Interviewer: A lone tyrosine sits on a strand of our target, the cell division protein ZapA from Planctobacterium marinum, within the site covered by a 69-residue minibinder.

The target reads: MTVSKTQFINLFGRQYKVRCPSGEETVLKQTEDLLNQQLQATKKGSGLTNREDIIMMTALNLCRSIVEQQEKDKAAAKHLAESQAAAMVNPPQKELNKRTGGSAIADAASKASQFLKEKRP

The starting binder reads: EIEIDWEKAKKLFSKLEKKLKKKGPKKSRKFYRRLAQALGLLYIILEGEDASEEAVKAFEEIIEKAIEE

A model of the two together, with the target as the first chain:
Amino acid sequence: MTVSKTQFINLFGRQYKVRCPSGEETVLKQTEDLLNQQLQATKKGSGLTNREDIIMMTALNLCRSIVEQQEKDKAAAKHLAESQAAAMVNPPQKELNKRTGGSAIADAASKASQFLKEKRP
Amino acid sequence: EIEIDWEKAKKLFSKLEKKLKKKGPKKSRKFYRRLAQALGLLYIILEGEDASEEAVKAFEEIIEKAIEE
Repeated sequence: MTVSKTQFINLFGRQYKVRCPSGEETVLKQTEDLLNQQLQATKKGSGLTNREDIIMMTALNLCRSIVEQQEKDKAAAKHLAESQAAAMVNPPQKELNKRTGGSAIADAASKASQFLKEKRP
Repeated sequence: EIEIDWEKAKKLFSKLEKKLKKKGPKKSRKFYRRLAQALGLLYIILEGEDASEEAVKAFEEIIEKAIEE
């Protein structure tokens, strides 16, 4: 049986009650800090003032961060495989300017933008 | 006054977390877990602020699009 305790977090100037199991307090605090950083960055970068809109754009930005990490992981795995295959020579690194992946994020961004334009029921 | 259940927030996007962990290296697992948990908390906050059903649905679609990759 997990003991839960009510805590308060502050997100974007509003306080929320959160029931948090014992042992999860640090993760909850880290999540609060992460979200506040992201929410503030979204408001600053977008000029949006509506909380729903800011939350939506923040969700999109979190998804962008996920896709970027996946692309980094894919690139690292590819580079390792190429190095193992080319055991004799490591040529000078070239900057890779190719964009890979991200089409799903572009679709999500388009949907979010459409929603923002059509904020009427 | 709505009290958020942290365990519920953590579980909302656990399927996303599991998919990302399968595709990526072990060293990225903490990153994916943290972001999935953040998305779960953000979703519950959106619902608790009487957001329109359209906003909640758009949130879900953003996440689903990201998962398709």

What stands behind the comparisons?

Designer: All structures and binding effects here are computed predictions, not laboratory measurements. Each step mutates the incumbent, the best binder so far, and is judged against it.

Interviewer: What does L41D/A55F do to binding?

Designer: It sharply weakens predicted binding. Binder L41, in helix 2, lies against target L11 and L35, and binder A55, in helix 3, meets target F115. The variant cannot be placed reliably. A charge among leucines or a crowding ring could be responsible.

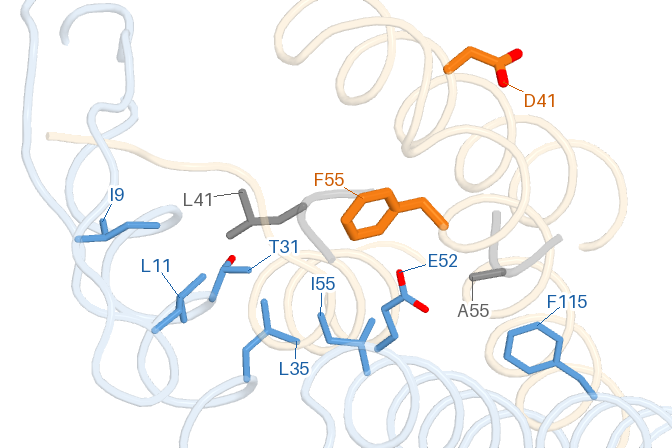
L41D/A55F laid onto the incumbent's pose, with old side chains gray, new ones orange, and target residues including L11, L35 and F115 blue. Throughout, dashed lines are the polar contacts of just the one model drawn; the description keeps to bonds found in a majority of the models.

Interviewer: Does I45F give the target a stronger partner?

Designer: No, a weaker one is predicted. This helix 2 position keeps target L11 and Y16 and adds target L39 and I55, while binder W6 loses target V27. The ring reaches further, but its bulk may disturb the fit.

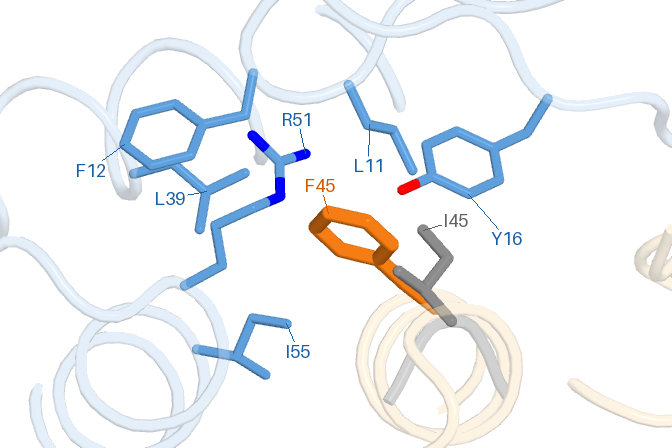
I45F beside target L11, Y16, L39 and I55.

Interviewer: Would E3Q/L35G be worth keeping?

Designer: No, modelled binding declines. In the binder's opening loop, Q3 keeps target K17 but loses R19 and the hydrogen bond to T6. In helix 2, glycine only grazes target I66, where leucine covered S65 and I66. Either loss may outweigh the contacts gained by binder I2 and F31.

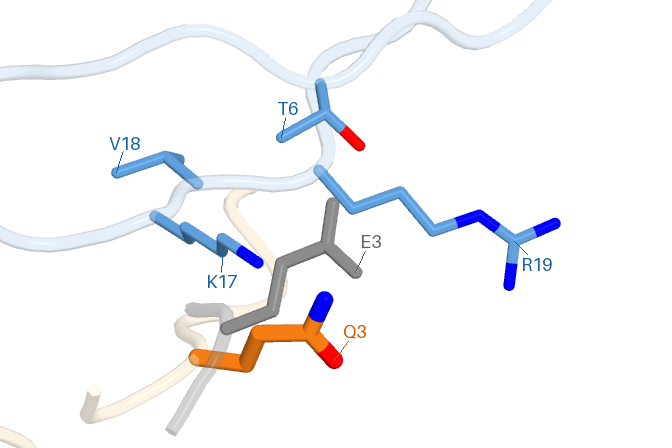
E3Q beside target T6, K17 and R19.

Interviewer: True or false: W6K changes binding very little.

Designer: False; predicted binding deteriorates greatly. Binder W6, in helix 1, nestles among target C20, P21, E24, V27, L28 and T31, hydrogen bonds to E24 and pairs backbones with R19. Lysine gives all that up and brings its positive charge near target R19. Binder E3 loses its hold too, suggesting that tryptophan anchors this whole end.

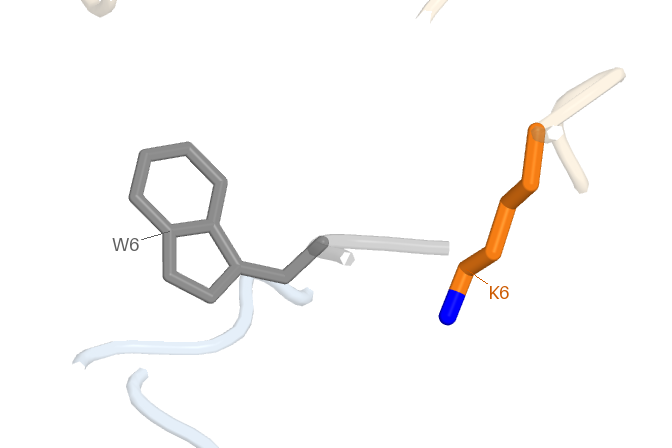
W6K with the old binder laid onto the new pose, and no target residue near enough to draw.

Interviewer: How does S52E change binding?

Designer: It leaves computed binding about as is. The binder's loop serine makes a backbone hydrogen bond to target E52, whereas glutamate merely brushes target K119. Binder E49 also loses its bonds to target Y16 and R51. The contacts don't explain why this costs so little.

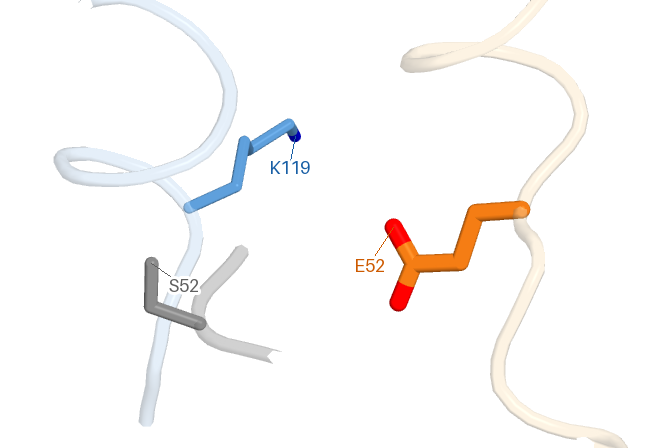
S52E near target K119, with the old binder laid onto the new pose.

Interviewer: What does L42R do?

Designer: It severely weakens predicted binding. Binder L42 reaches from helix 2 into target L35, I55, T58 and A59. With arginine, no trustworthy arrangement emerges, probably because this largely nonpolar patch cannot compensate a buried charge.

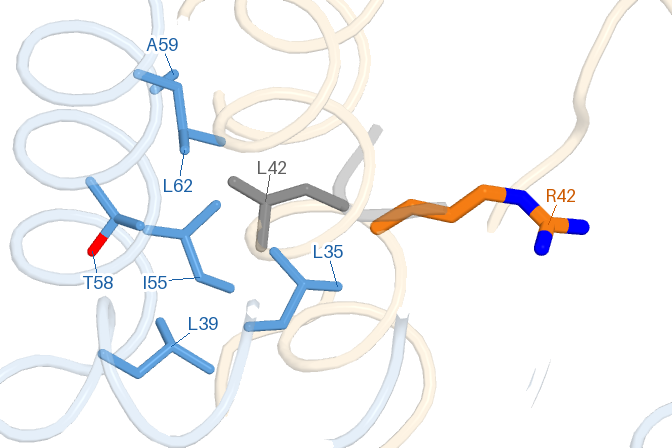
L42R laid onto the incumbent's pose, among target L35, I55, T58 and A59.

Interviewer: Does P25K/E54M make a stronger partner than the incumbent?

Designer: No, a far weaker one, by prediction. Binder P25, in a loop, rests on target D73, while binder E54, in helix 3, skims target F115. The variant's placement is uncertain. Losing proline's rigidity might matter, but these modest contacts don't explain the drop.

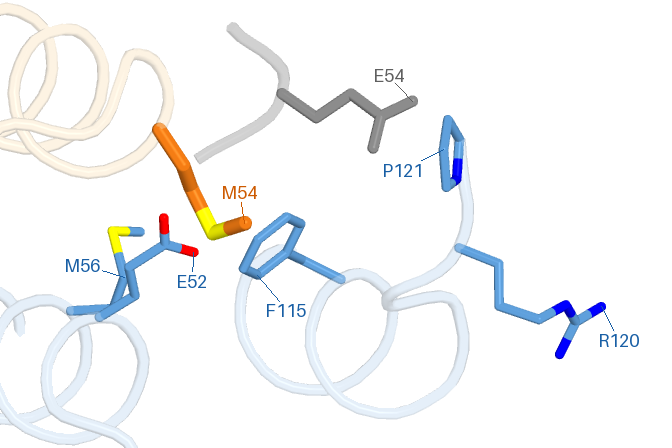
E54M laid onto the incumbent's pose, near target E52, M56 and F115.

Interviewer: If L42K were adopted, would it be worth keeping?

Designer: No, expected binding declines steeply. Leucine's fit against target L35, I55, T58 and A59 again gives way to an unresolved complex. Lysine and arginine together suggest that a long, positive side chain doesn't suit this patch.

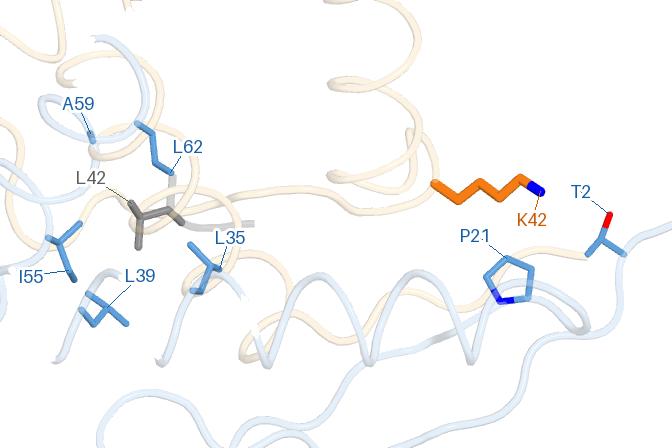
L42K laid onto the incumbent's pose, among target L35, I55 and A59.

Interviewer: True or false: F31M/E69D makes little difference.

Designer: True, as modelled. In helix 2, binder M31 keeps target Q69 but drops S65. At the binder's tail, D69 trades target A104 for a faint touch on K74. Both positions appear to tolerate conservative changes, and the starting design remains the incumbent.

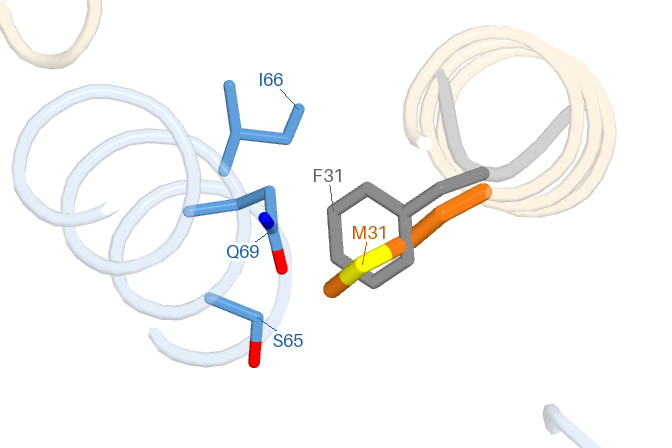
F31M beside target S65, I66 and Q69.

Interviewer: Briefly, how does I45V change binding?

Designer: It leaves predicted binding essentially unchanged. Valine keeps target Y16 and lets go of L11. Set beside I45F, this suggests the position accepts a smaller side chain more readily than a larger one.

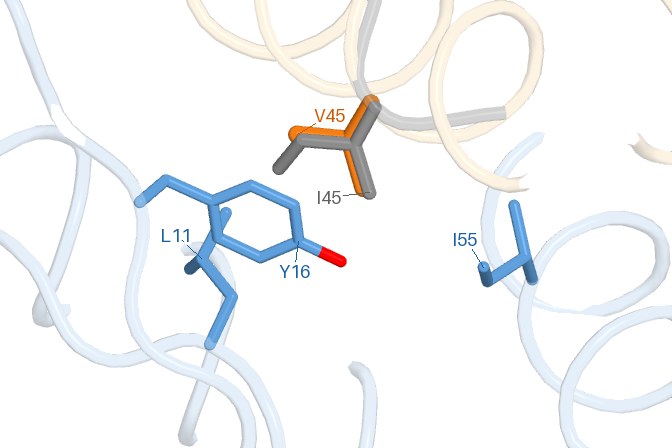
I45V beside target L11, Y16 and I55.

Interviewer: What does E7K/E54P do to binding?

Designer: It greatly weakens modelled binding. Binder E7, in helix 1, touches target P21 and sits near the like-charged E24, so lysine looks reasonable, yet the variant finds no dependable position. Proline at binder position 54, which hardly meets the target, may disrupt helix 3, though neither mutation is tested alone.

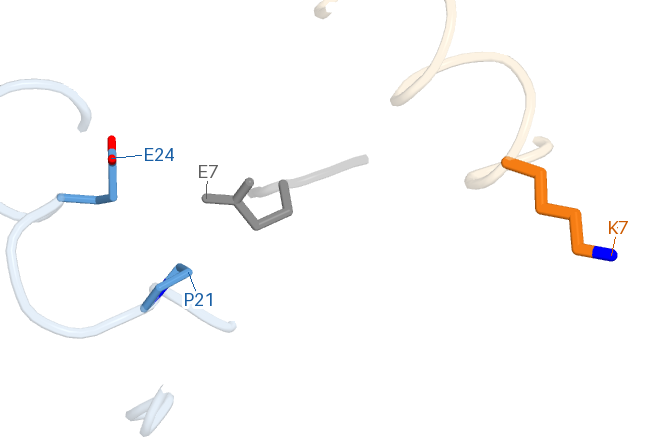
E7K laid onto the incumbent's pose, beside target P21 and E24.

Interviewer: Does E1R/L16M give the target a stronger partner?

Designer: No, an equivalent one is predicted. Binder M16, in helix 1, newly reaches target I66, while binder position 1 loses a glancing contact with target K17. Binder I2 gains target Y16, and binder E3 loses target T6 and R19. These shifts may cancel.

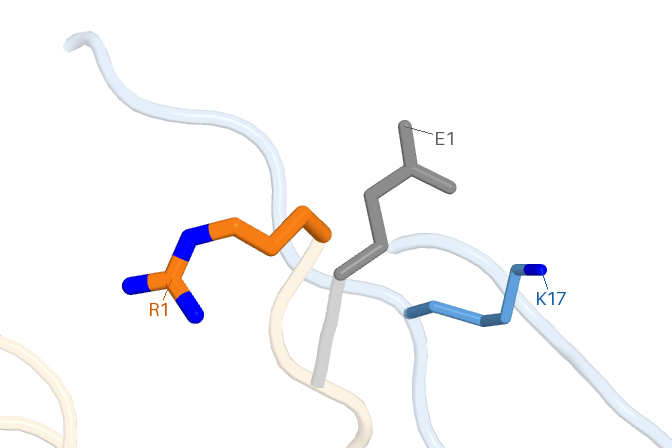
E1R near target K17.

Interviewer: Would E69N be worth keeping?

Designer: Yes, predicted binding improves, and this becomes the incumbent. The binder's terminal glutamate lies against target A104, whereas asparagine has no lasting partner, so the contacts don't explain the gain. Removing a negative charge might help, which would fit the lack of gain when E69D retains it in the earlier pair.

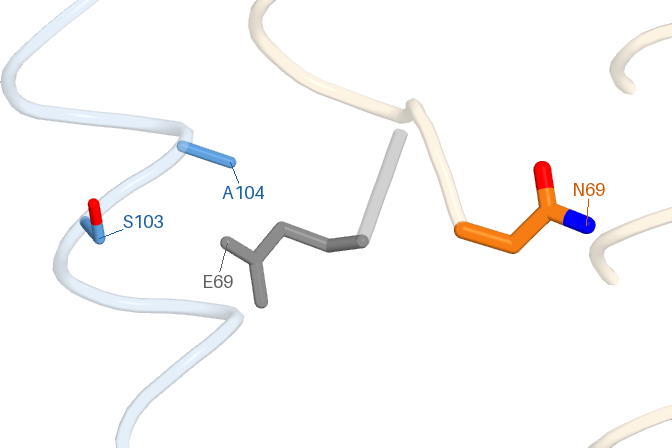
E69N near target S103 and A104.

Interviewer: True or false: E1S/E49D changes the new incumbent's binding very little.

Designer: False; computed binding improves, and both mutations carry forward. Binder position 1 has no stable contact before or after. In helix 2, D49 preserves the salt bridges to target R14 and R51 and the hydrogen bond to Y16, and now nestles against R14 and Y16. Binder L46 gains target M56, and binder F59 gains target I55. The shorter acid may draw the surfaces together, but its contribution isn't isolated.

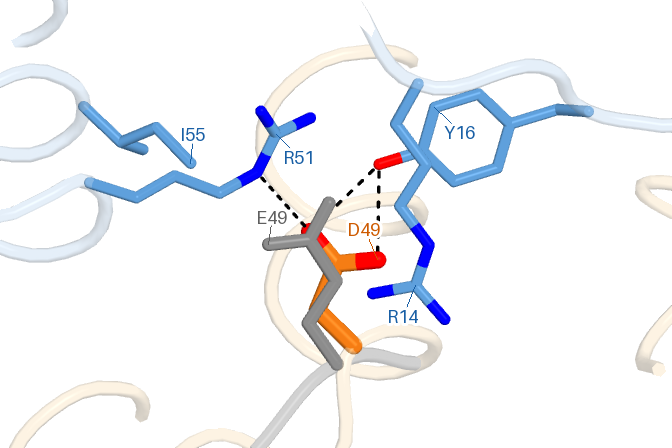
E49D beside target R14, Y16 and R51.

Interviewer: In short, how does W6Y/L46F change binding?

Designer: It erodes predicted binding. Tyrosine keeps the hydrogen bond to target E24 but loses V27, T31 and the backbone pairing with R19, which binder I4 also loses. In helix 2, F46 retains target I55 and M56 and adds E52. The smaller ring at position 6 may fill its pocket poorly, though L46F could share the blame.

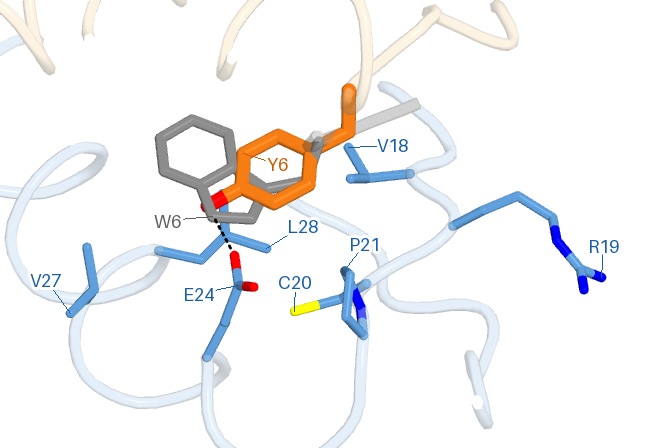
W6Y among target R19, P21, E24, V27 and L28.

Interviewer: What does I2L/W6Y do?

Designer: It weakens modelled binding by a wide margin. Binder L2, in the opening loop, gains target Y16 and a backbone bond to K17. Tyrosine, however, touches only target P21, E24 and L28, without tryptophan's hydrogen bonds. Both W6Y variants fare worse, which implicates tyrosine without isolating it.

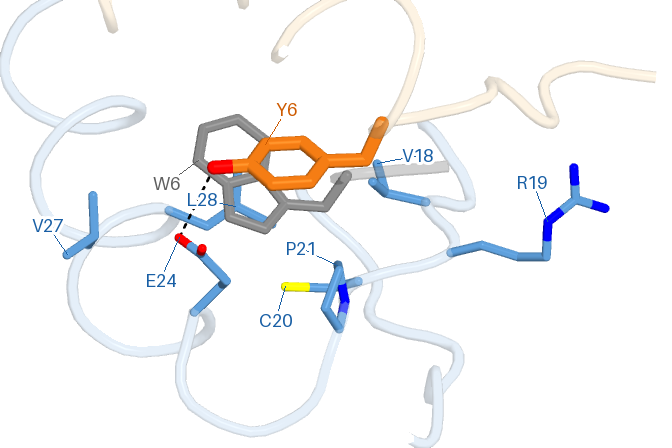
W6Y beside target C20, P21, E24 and L28.

Interviewer: Which design comes out best?

Designer: The one carrying E1S/E49D/E69N, predicted to bind far better than the start, with a confidently modelled interface.

Its sequence is: SIEIDWEKAKKLFSKLEKKLKKKGPKKSRKFYRRLAQALGLLYIILEGDDASEEAVKAFEEIIEKAIEN

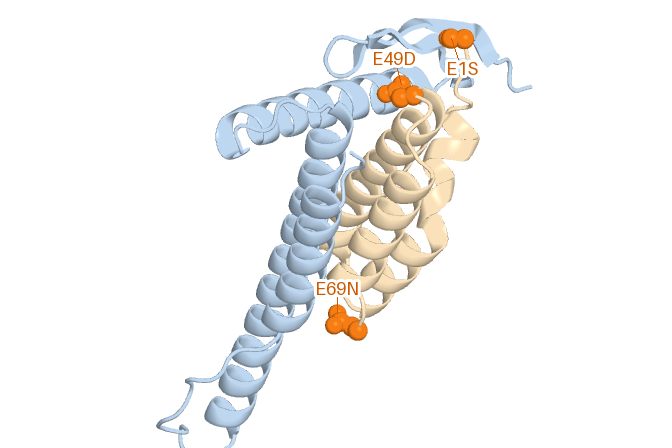
The whole final complex, target pale blue and binder pale orange, with the E1S/E49D/E69N side chains as orange spheres.

Interviewer: What does this target want from a binder?

Designer: The predictions favor tryptophan at binder position 6, next to a loop whose I4 pairs backbones with target K17 and R19. Along helix 2, they favor leucine at 42, a modest aliphatic side chain at 45 and, on evidence from paired mutations, leucines at 35, 41 and 46. An acid at 49, aspartate in the best design, meets target R14, Y16 and R51, and neutral asparagine is preferred to glutamate at 69. Helix 3 covers target M56, L60 and F115 with nonpolar side chains, mostly untested here.

They disfavor positive charge at binder position 42, lysine at 6 and phenylalanine at 45. Less certainly, since each comes paired, they argue against tyrosine at 6, aspartate at 41, and glycine or proline within the contacting helices.